# Antibody mutants against the DED domain of CASP8 and FADD-like apoptosis regulator

A tyrosine on a target helix, met by all three heavy-chain loops of the starting antibody, is the landmark of this site. It belongs to the death effector domain (DED) of CASP8 and FADD-like apoptosis regulator from Pongo abelii.

Target sequence: DYRVLMAEIGEDLDKSDVSSLIFLMKDYMGRGKISKEKSFLDLVVELEKLNLVAPDQLDLLEKCLKNIHRIDLKTKIQK

Starting antibody Fv: VH: QVQLVQSGAEVKKPGASVKVSCKASGYGFTKYAIEWVRQAPRQGLEWMGEILPKVDHTRLNQKFKDRVTMTRDTSTSTVYMELSSLRSEDTAVYYCARRDYPIGLDYWGQGTLVTVSS VL: DIVMTQTPLSLSVTPGQPASISCRSSQSVVNDEGVNDLYWYLHKPGQPPQLLIYEASNRASGVPDRFSGSGSGTDFTLKISRVEAEDVGVYYCMQTRRVPYTFGGGTKVEIK

Modelled complex:
Amino acid sequence: DYRVLMAEIGEDLDKSDVSSLIFLMKDYMGRGKISKEKSFLDLVVELEKLNLVAPDQLDLLEKCLKNIHRIDLKTKIQK
Amino acid sequence: QVQLVQSGAEVKKPGASVKVSCKASGYGFTKYAIEWVRQAPRQGLEWMGEILPKVDHTRLNQKFKDRVTMTRDTSTSTVYMELSSLRSEDTAVYYCARRDYPIGLDYWGQGTLVTVSS
Amino acid sequence: DIVMTQTPLSLSVTPGQPASISCRSSQSVVNDEGVNDLYWYLHKPGQPPQLLIYEASNRASGVPDRFSGSGSGTDFTLKISRVEAEDVGVYYCMQTRRVPYTFGGGTKVEIK
Repeated sequence: DYRVLMAEIGEDLDKSDVSSLIFLMKDYMGRGKISKEKSFLDLVVELEKLNLVAPDQLDLLEKCLKNIHRIDLKTKIQK
Repeated sequence: QVQLVQSGAEVKKPGASVKVSCKASGYGFTKYAIEWVRQAPRQGLEWMGEILPKVDHTRLNQKFKDRVTMTRDTSTSTVYMELSSLRSEDTAVYYCARRDYPIGLDYWGQGTLVTVSS
Repeated sequence: DIVMTQTPLSLSVTPGQPASISCRSSQSVVNDEGVNDLYWYLHKPGQPPQLLIYEASNRASGVPDRFSGSGSGTDFTLKISRVEAEDVGVYYCMQTRRVPYTFGGGTKVEIK
């Protein structure tokens, strides 16, 4: 269910959306450990590694989606 | 120079609230998380939570449940920790610290003593 | 919550002699990349804590090379090869693998 939700969100995000999400979170991923993130799912994996996102911990993603004006996707997480 | 300067000591009665400030300087305020750690007399360190200022996102130690709130003001580069419904066991020195993911808490404030007494 | 257990509770060390502090976690603190989310801090009285070791074995900036960390999974050690007067204080391990982040109970190091 969680994995399906992440995949669905990733399908709905365009390149501009993904770039904006990466920009919001890049500073928190560590300077020497930042790889080039190519997709939303790659970003989610990195945030999981940093214990910032988990199946029962989606608040950060909701706030990020709101910040890039994807309220529709924020609402999708909340249900 | 990276610096975290906290508000001064406070004396409170049980049931009151306290709001401790932590003003950051010398770095890009929104680039790092701020965490709060406290130490009660003759006790070890206890993690209270963290805030990611760029997105205004917090993660809190469930031990404190609804009693702790962390906020920030990006225009003044300041983080706040508010602890409500104070008890005598909340008497402690409260520290803010900058988290450089994943390196750790690299810069700490000077600490704020909060004393809760009747 | 991950419980962090430190031993010993205190050490009294002759200047110039080595010291060794153990930290055990109730659960593995290894992340999905194989990295230990384990840190060491020194808390001197009257000062805020200072970071010594990150990710179990890396010295933080400005930390003398007489400090070294080792271990993996659930068992970790901090060693001071030659204890100096400025090393006096309480040493804490900390895990950041799972919220809430937790510290060990501390190990007080004194000079005798």

Numbering runs sequentially along each chain, making that tyrosine Y28. Antibody residues are marked heavy-chain or light-chain, and all others belong to the target. Structures and binding effects alike are computed, not measured, and may be mistaken. Each mutant is made from and compared with the baseline, the best design so far.

## 1. Heavy-chain K54W

Heavy-chain K54, in CDR-H2, rests against L24 and Y28 and forms a salt bridge with D27. What happens with tryptophan here?

Prediction: Predicted binding is far weaker, and the starting design remains the baseline. The mutant cannot be placed reliably on the target, so its contacts are unknown. The rigid double ring may be too bulky.

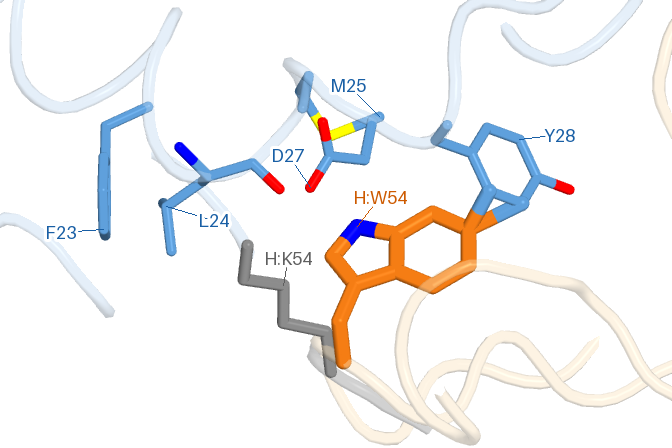
Heavy-chain K54W beside F23, L24, M25, D27 and Y28, with the old side chain gray, the new one orange and target residues blue. Throughout, dashed lines are the polar contacts of just the one model drawn; some don't hold up in repeat predictions, and the text doesn't count them.

## 2. Heavy-chain T30D and H57F

Heavy-chain T30 (CDR-H1) hydrogen-bonds through its backbone to Y28, while heavy-chain H57 (CDR-H2) lies against D59 and L60. How do aspartate and phenylalanine compare?

Prediction: The pair strengthens predicted binding and enters the baseline. Both positions keep their contacts. Phenylalanine may suit the nonpolar L60, but neither replacement can be credited alone.

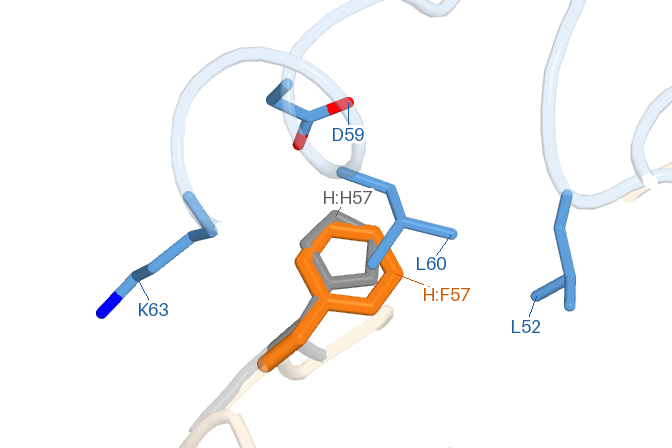
Heavy-chain H57F with target L52, D59, L60 and K63.

## 3. Heavy-chain K31L

In CDR-H1, heavy-chain K31 leans on D27. What does leucine do in its place?

Prediction: Predicted binding weakens, so lysine stays. Leucine still touches D27, but a positive side chain probably suits that acidic neighbour better.

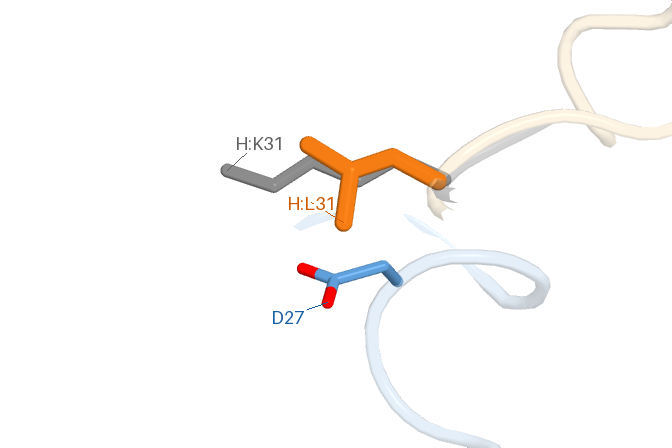
Heavy-chain K31L with target D27.

## 4. Heavy-chain V55I and P102R

Heavy-chain V55 (CDR-H2) contacts L24, and heavy-chain P102 (CDR-H3) only grazes the target's R31. What follows when they become isoleucine and arginine?

Prediction: Stronger predicted binding carries both replacements forward. Isoleucine stays against L24, while arginine finds no lasting partner. An extra methyl group may fill the nonpolar space better, though an indirect effect of replacing the proline is also possible.

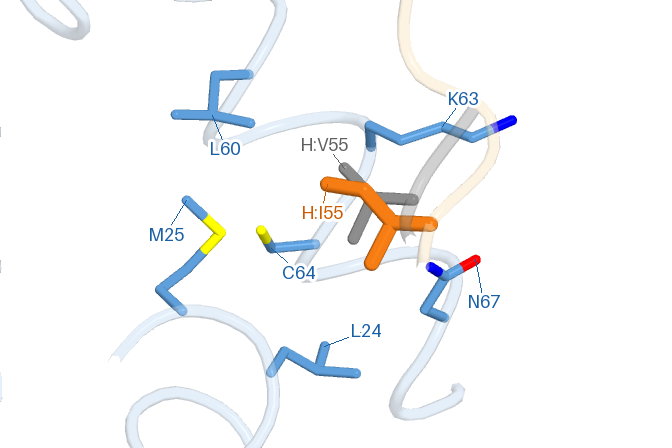
Heavy-chain V55I with target L24, M25, L60, K63, C64 and N67.

## 5. Heavy-chain K31I and P53I

Heavy-chain K31 touches D27, and heavy-chain P53 (CDR-H2) sits against Y28. What if both become isoleucine?

Prediction: This mutant is predicted to bind more weakly and is set aside. Heavy-chain I31 still meets D27, and heavy-chain I53 makes a backbone hydrogen bond to Y28. Heavy-chain K54 gains a salt bridge to D27 but leaves L24. Losing either the positive charge or proline's hold on the loop could be responsible.

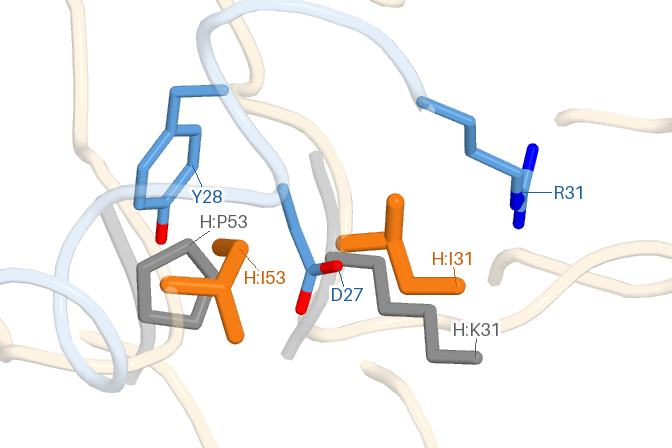
Heavy-chain K31I and P53I with target D27, Y28 and R31.

## 6. Heavy-chain K31Q and Y101L

Heavy-chain Y101, in CDR-H3, nestles among Y28, L50 and L52. How does leucine fare there, with glutamine replacing heavy-chain K31 beside D27?

Prediction: Predicted binding is much weaker, and neither replacement is kept. Both new residues retain the old partners, while heavy-chain R59 shifts its hydrogen bond from the backbone of N51 to that of L52. The contacts do not explain so large a loss; missing charge and a poorer fit may both contribute.

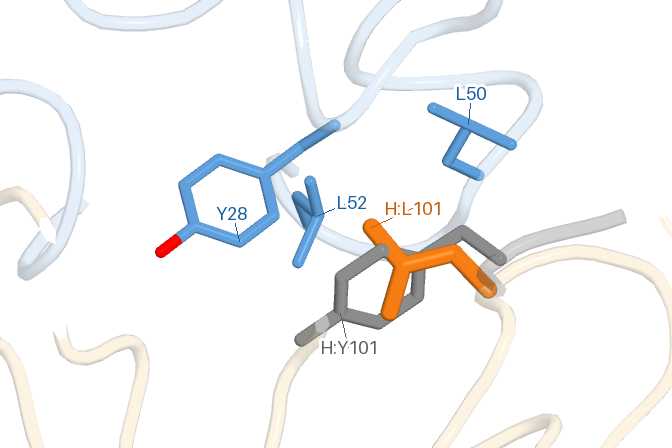
Heavy-chain Y101L with target Y28, L50 and L52.

## 7. Light-chain N31S

Light-chain N31, in CDR-L1, hydrogen-bonds to the backbone of K49. What is the effect of serine?

Prediction: It weakens predicted binding, so asparagine remains. Serine makes no consistent target contact, probably because it is too short to reach that backbone.

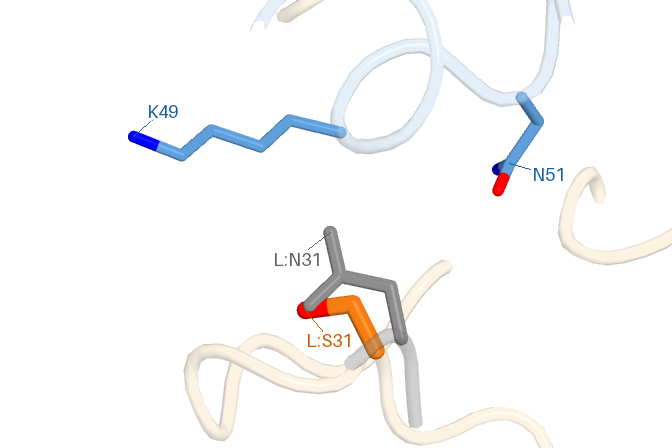
Light-chain N31S with target K49 and N51.

## 8. Heavy-chain K54V and Y101I

Heavy-chain K54 now lies along F23, L24 and Y28 and hydrogen-bonds to the F23 backbone, while heavy-chain Y101 meets Y28, L50 and L52. What comes of valine and isoleucine at these positions?

Prediction: The result is far weaker predicted binding, and the baseline stands. Valine only brushes L24 and Y28, isoleucine misses L52, and heavy-chain D30 loses its backbone bond to Y28. Both new side chains branch close to the backbone and may lack reach, though their effects cannot be separated.

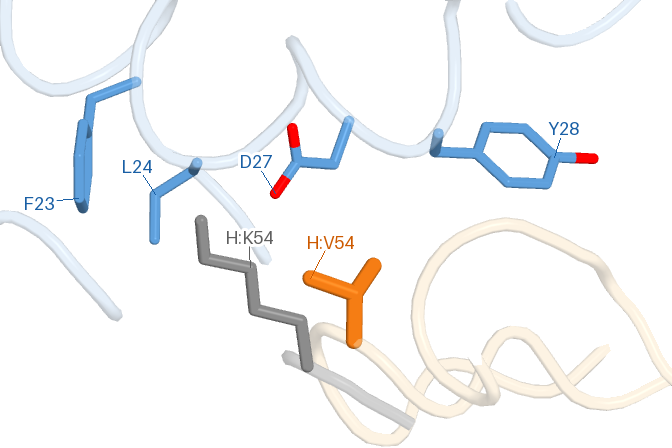
Heavy-chain K54V with target F23, L24, D27 and Y28.

## 9. Heavy-chain K31E and I55V

Heavy-chain K31 adjoins D27, and heavy-chain I55 touches L24. What if the first becomes glutamate and the second returns to valine?

Prediction: Binding is predicted to be weaker, and both replacements are dropped. Glutamate puts a negative charge against D27, while valine still reaches L24. Repulsion is a plausible cause, but the smaller valine may share the cost.

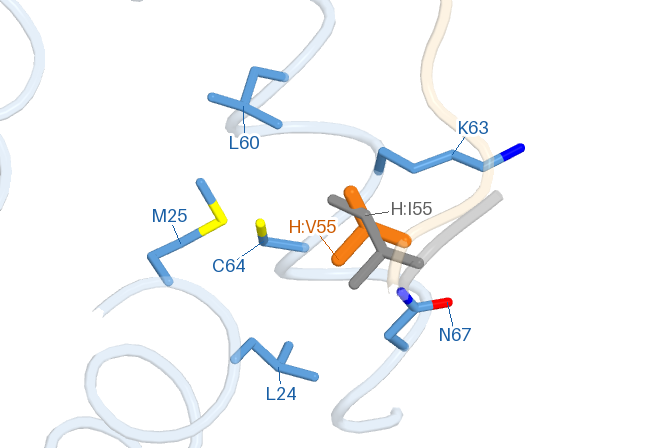
Heavy-chain I55V with target L24, M25, L60, K63, C64 and N67.

## 10. Light-chain D37N

Light-chain D37 (CDR-L1) hydrogen-bonds to N51, in a target loop. How does its neutral counterpart, asparagine, compare?

Prediction: Predicted binding is slightly stronger, making this the baseline. The bond to N51 persists, and light-chain R98 gains a salt bridge with D56. A neutral group may be easier to bury beside N51 than a charged one.

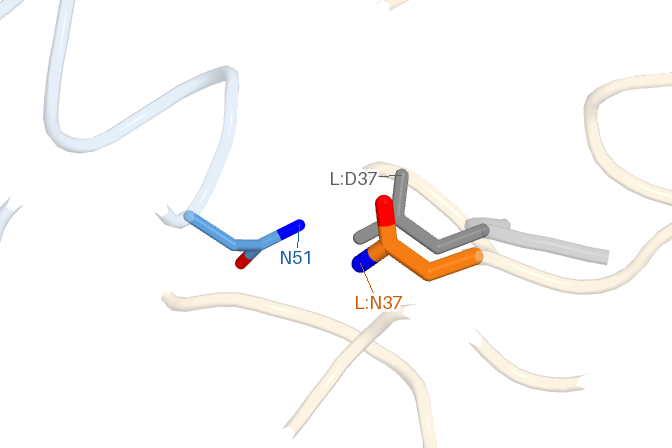
Light-chain D37N with target N51.

## 11. Light-chain D32V

Light-chain D32, also in CDR-L1, has no stable partner on the target. What does valine do here?

Prediction: It makes predicted binding a little stronger and joins the baseline. Valine rests against E48 and K49, probably using their hydrocarbon stems while removing a negative charge near E48. Elsewhere, heavy-chain R59 trades the N51 backbone for that of L52, touches Q57 and forms a salt bridge with D59.

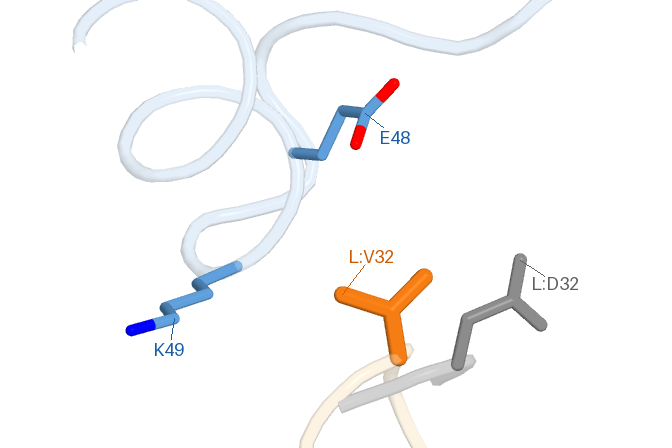
Light-chain D32V with target E48 and K49.

## 12. Heavy-chain Y101M

What happens when methionine takes the place of heavy-chain Y101 among Y28, L50 and L52?

Prediction: Predicted binding is about the same, and tyrosine is retained. Methionine reaches all three residues, suggesting that a long, flexible nonpolar chain can stand in for the ring.

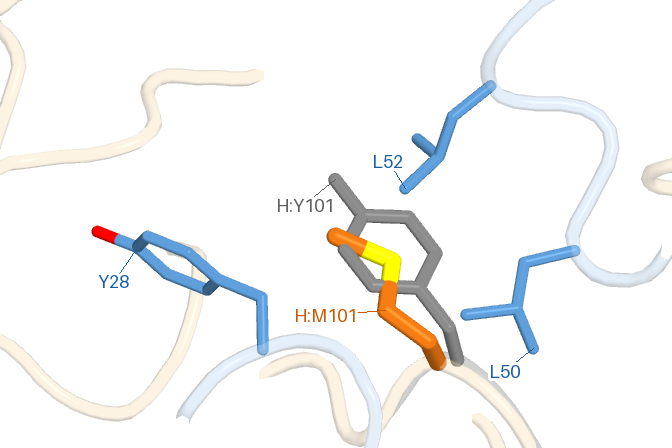
Heavy-chain Y101M with target Y28, L50 and L52.

## 13. Light-chain N37T

Light-chain N37 hydrogen-bonds to N51. How does threonine fare instead?

Prediction: There is little change in predicted binding, so the baseline keeps asparagine. Threonine also bonds to N51, so either neutral polar group seems to serve.

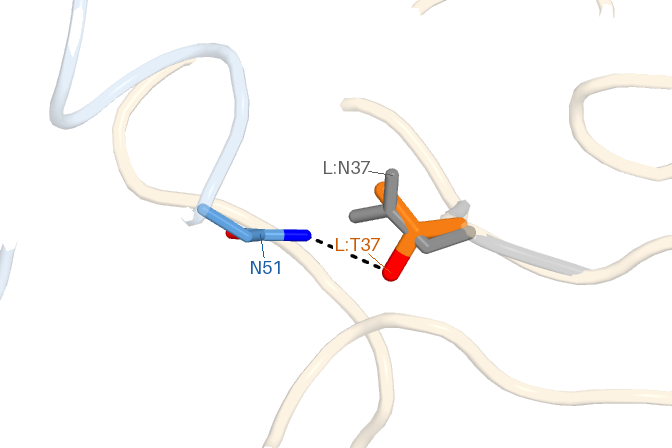
Light-chain N37T with target N51.

## 14. Heavy-chain K54L and F57H

Heavy-chain K54 spans F23, L24 and Y28, and heavy-chain F57 covers D59, L60 and K63. What results from leucine at the first and a return to histidine at the second?

Prediction: Predicted binding holds roughly level, and the baseline is unchanged. Leucine loses F23 but keeps L24 and Y28. Histidine retains the ring's contacts and adds a hydrogen bond to D59, which loses its salt bridge with heavy-chain R59. Both replacements may be tolerated, or one may offset the other.

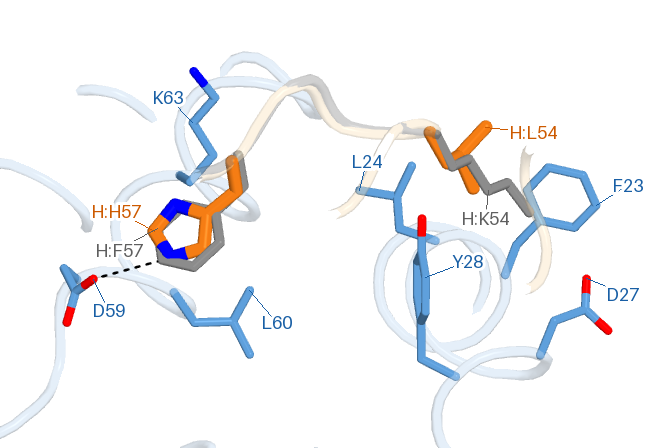
Heavy-chain K54L and F57H with target F23, L24, D27, Y28, D59, L60 and K63.

## 15. Light-chain R97N

In CDR-L3, the side chain of light-chain R97 hydrogen-bonds to N51. What does asparagine do there?

Prediction: Weaker predicted binding leaves arginine in place. Asparagine bonds to N51 through its own backbone instead, and heavy-chain CDR-H2 loses some contact with F23, L24 and Y28. Arginine's reach may help hold the whole antibody in position.

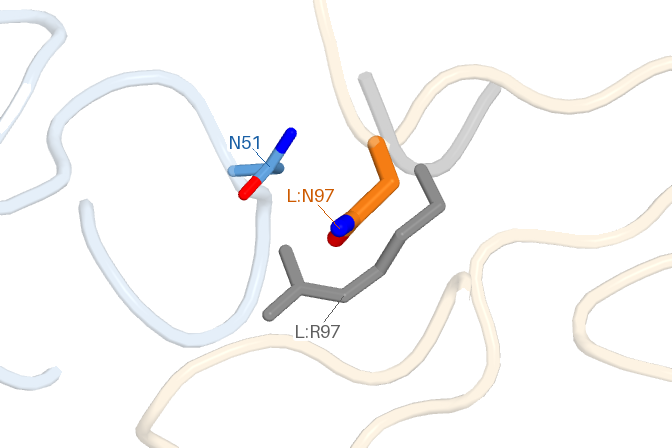
Light-chain R97N with target N51.

## 16. Heavy-chain D30M

Heavy-chain D30 makes a backbone hydrogen bond to Y28. How does methionine compare?

Prediction: Predicted binding is essentially unchanged, and aspartate stays. The bond survives, as might be expected of one made by the backbone. Light-chain N37 loses its bond to N51, while heavy-chain K54 gains a salt bridge with D27.

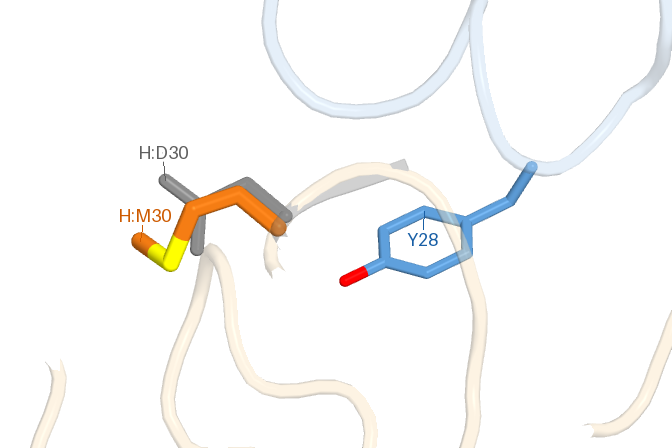
Heavy-chain D30M with target Y28.

## Which design ranks best?

Mutant 11 does, carrying heavy-chain T30D, V55I, H57F and P102R with light-chain D32V and D37N. Its predicted binding is far stronger than that of the starting design, and its interface is modelled with confidence.

Final sequences: VH: QVQLVQSGAEVKKPGASVKVSCKASGYGFDKYAIEWVRQAPRQGLEWMGEILPKIDFTRLNQKFKDRVTMTRDTSTSTVYMELSSLRSEDTAVYYCARRDYRIGLDYWGQGTLVTVSS VL: DIVMTQTPLSLSVTPGQPASISCRSSQSVVNVEGVNNLYWYLHKPGQPPQLLIYEASNRASGVPDRFSGSGSGTDFTLKISRVEAEDVGVYYCMQTRRVPYTFGGGTKVEIK

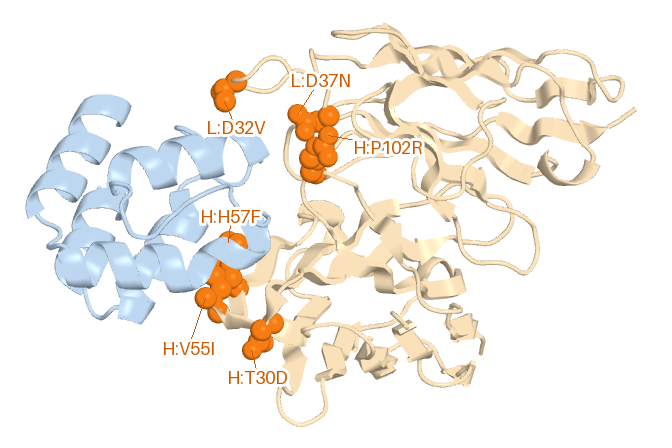
The final complex, with the target pale blue, the antibody pale orange and side chains that differ from the start as orange spheres.

## What does this target want from a binder?

The predictions favor surrounding Y28 and the nearby leucines with side chains of suitable reach. Heavy-chain position 101 accepts tyrosine or methionine, and heavy-chain position 54 suits lysine and possibly leucine. The best design also sets heavy-chain L52 and P53 against Y28, heavy-chain I55 against L24 and heavy-chain F57 against L60, although none is tested alone. Beside D27, lysine is favored at heavy-chain position 31, whereas heavy-chain position 30 acts through its backbone and appears tolerant.

On the light-chain side, the predictions favor asparagine at 31 for the K49 backbone, valine at 32 against E48 and K49, and both a neutral polar residue at 37 and arginine at 97 facing N51.

They argue against tryptophan at heavy-chain position 54, giving up the charge of heavy-chain K31, and shortening light-chain N31 or R97. Heavy-chain K54V, Y101L and Y101I also warrant caution, though each appears only alongside another replacement.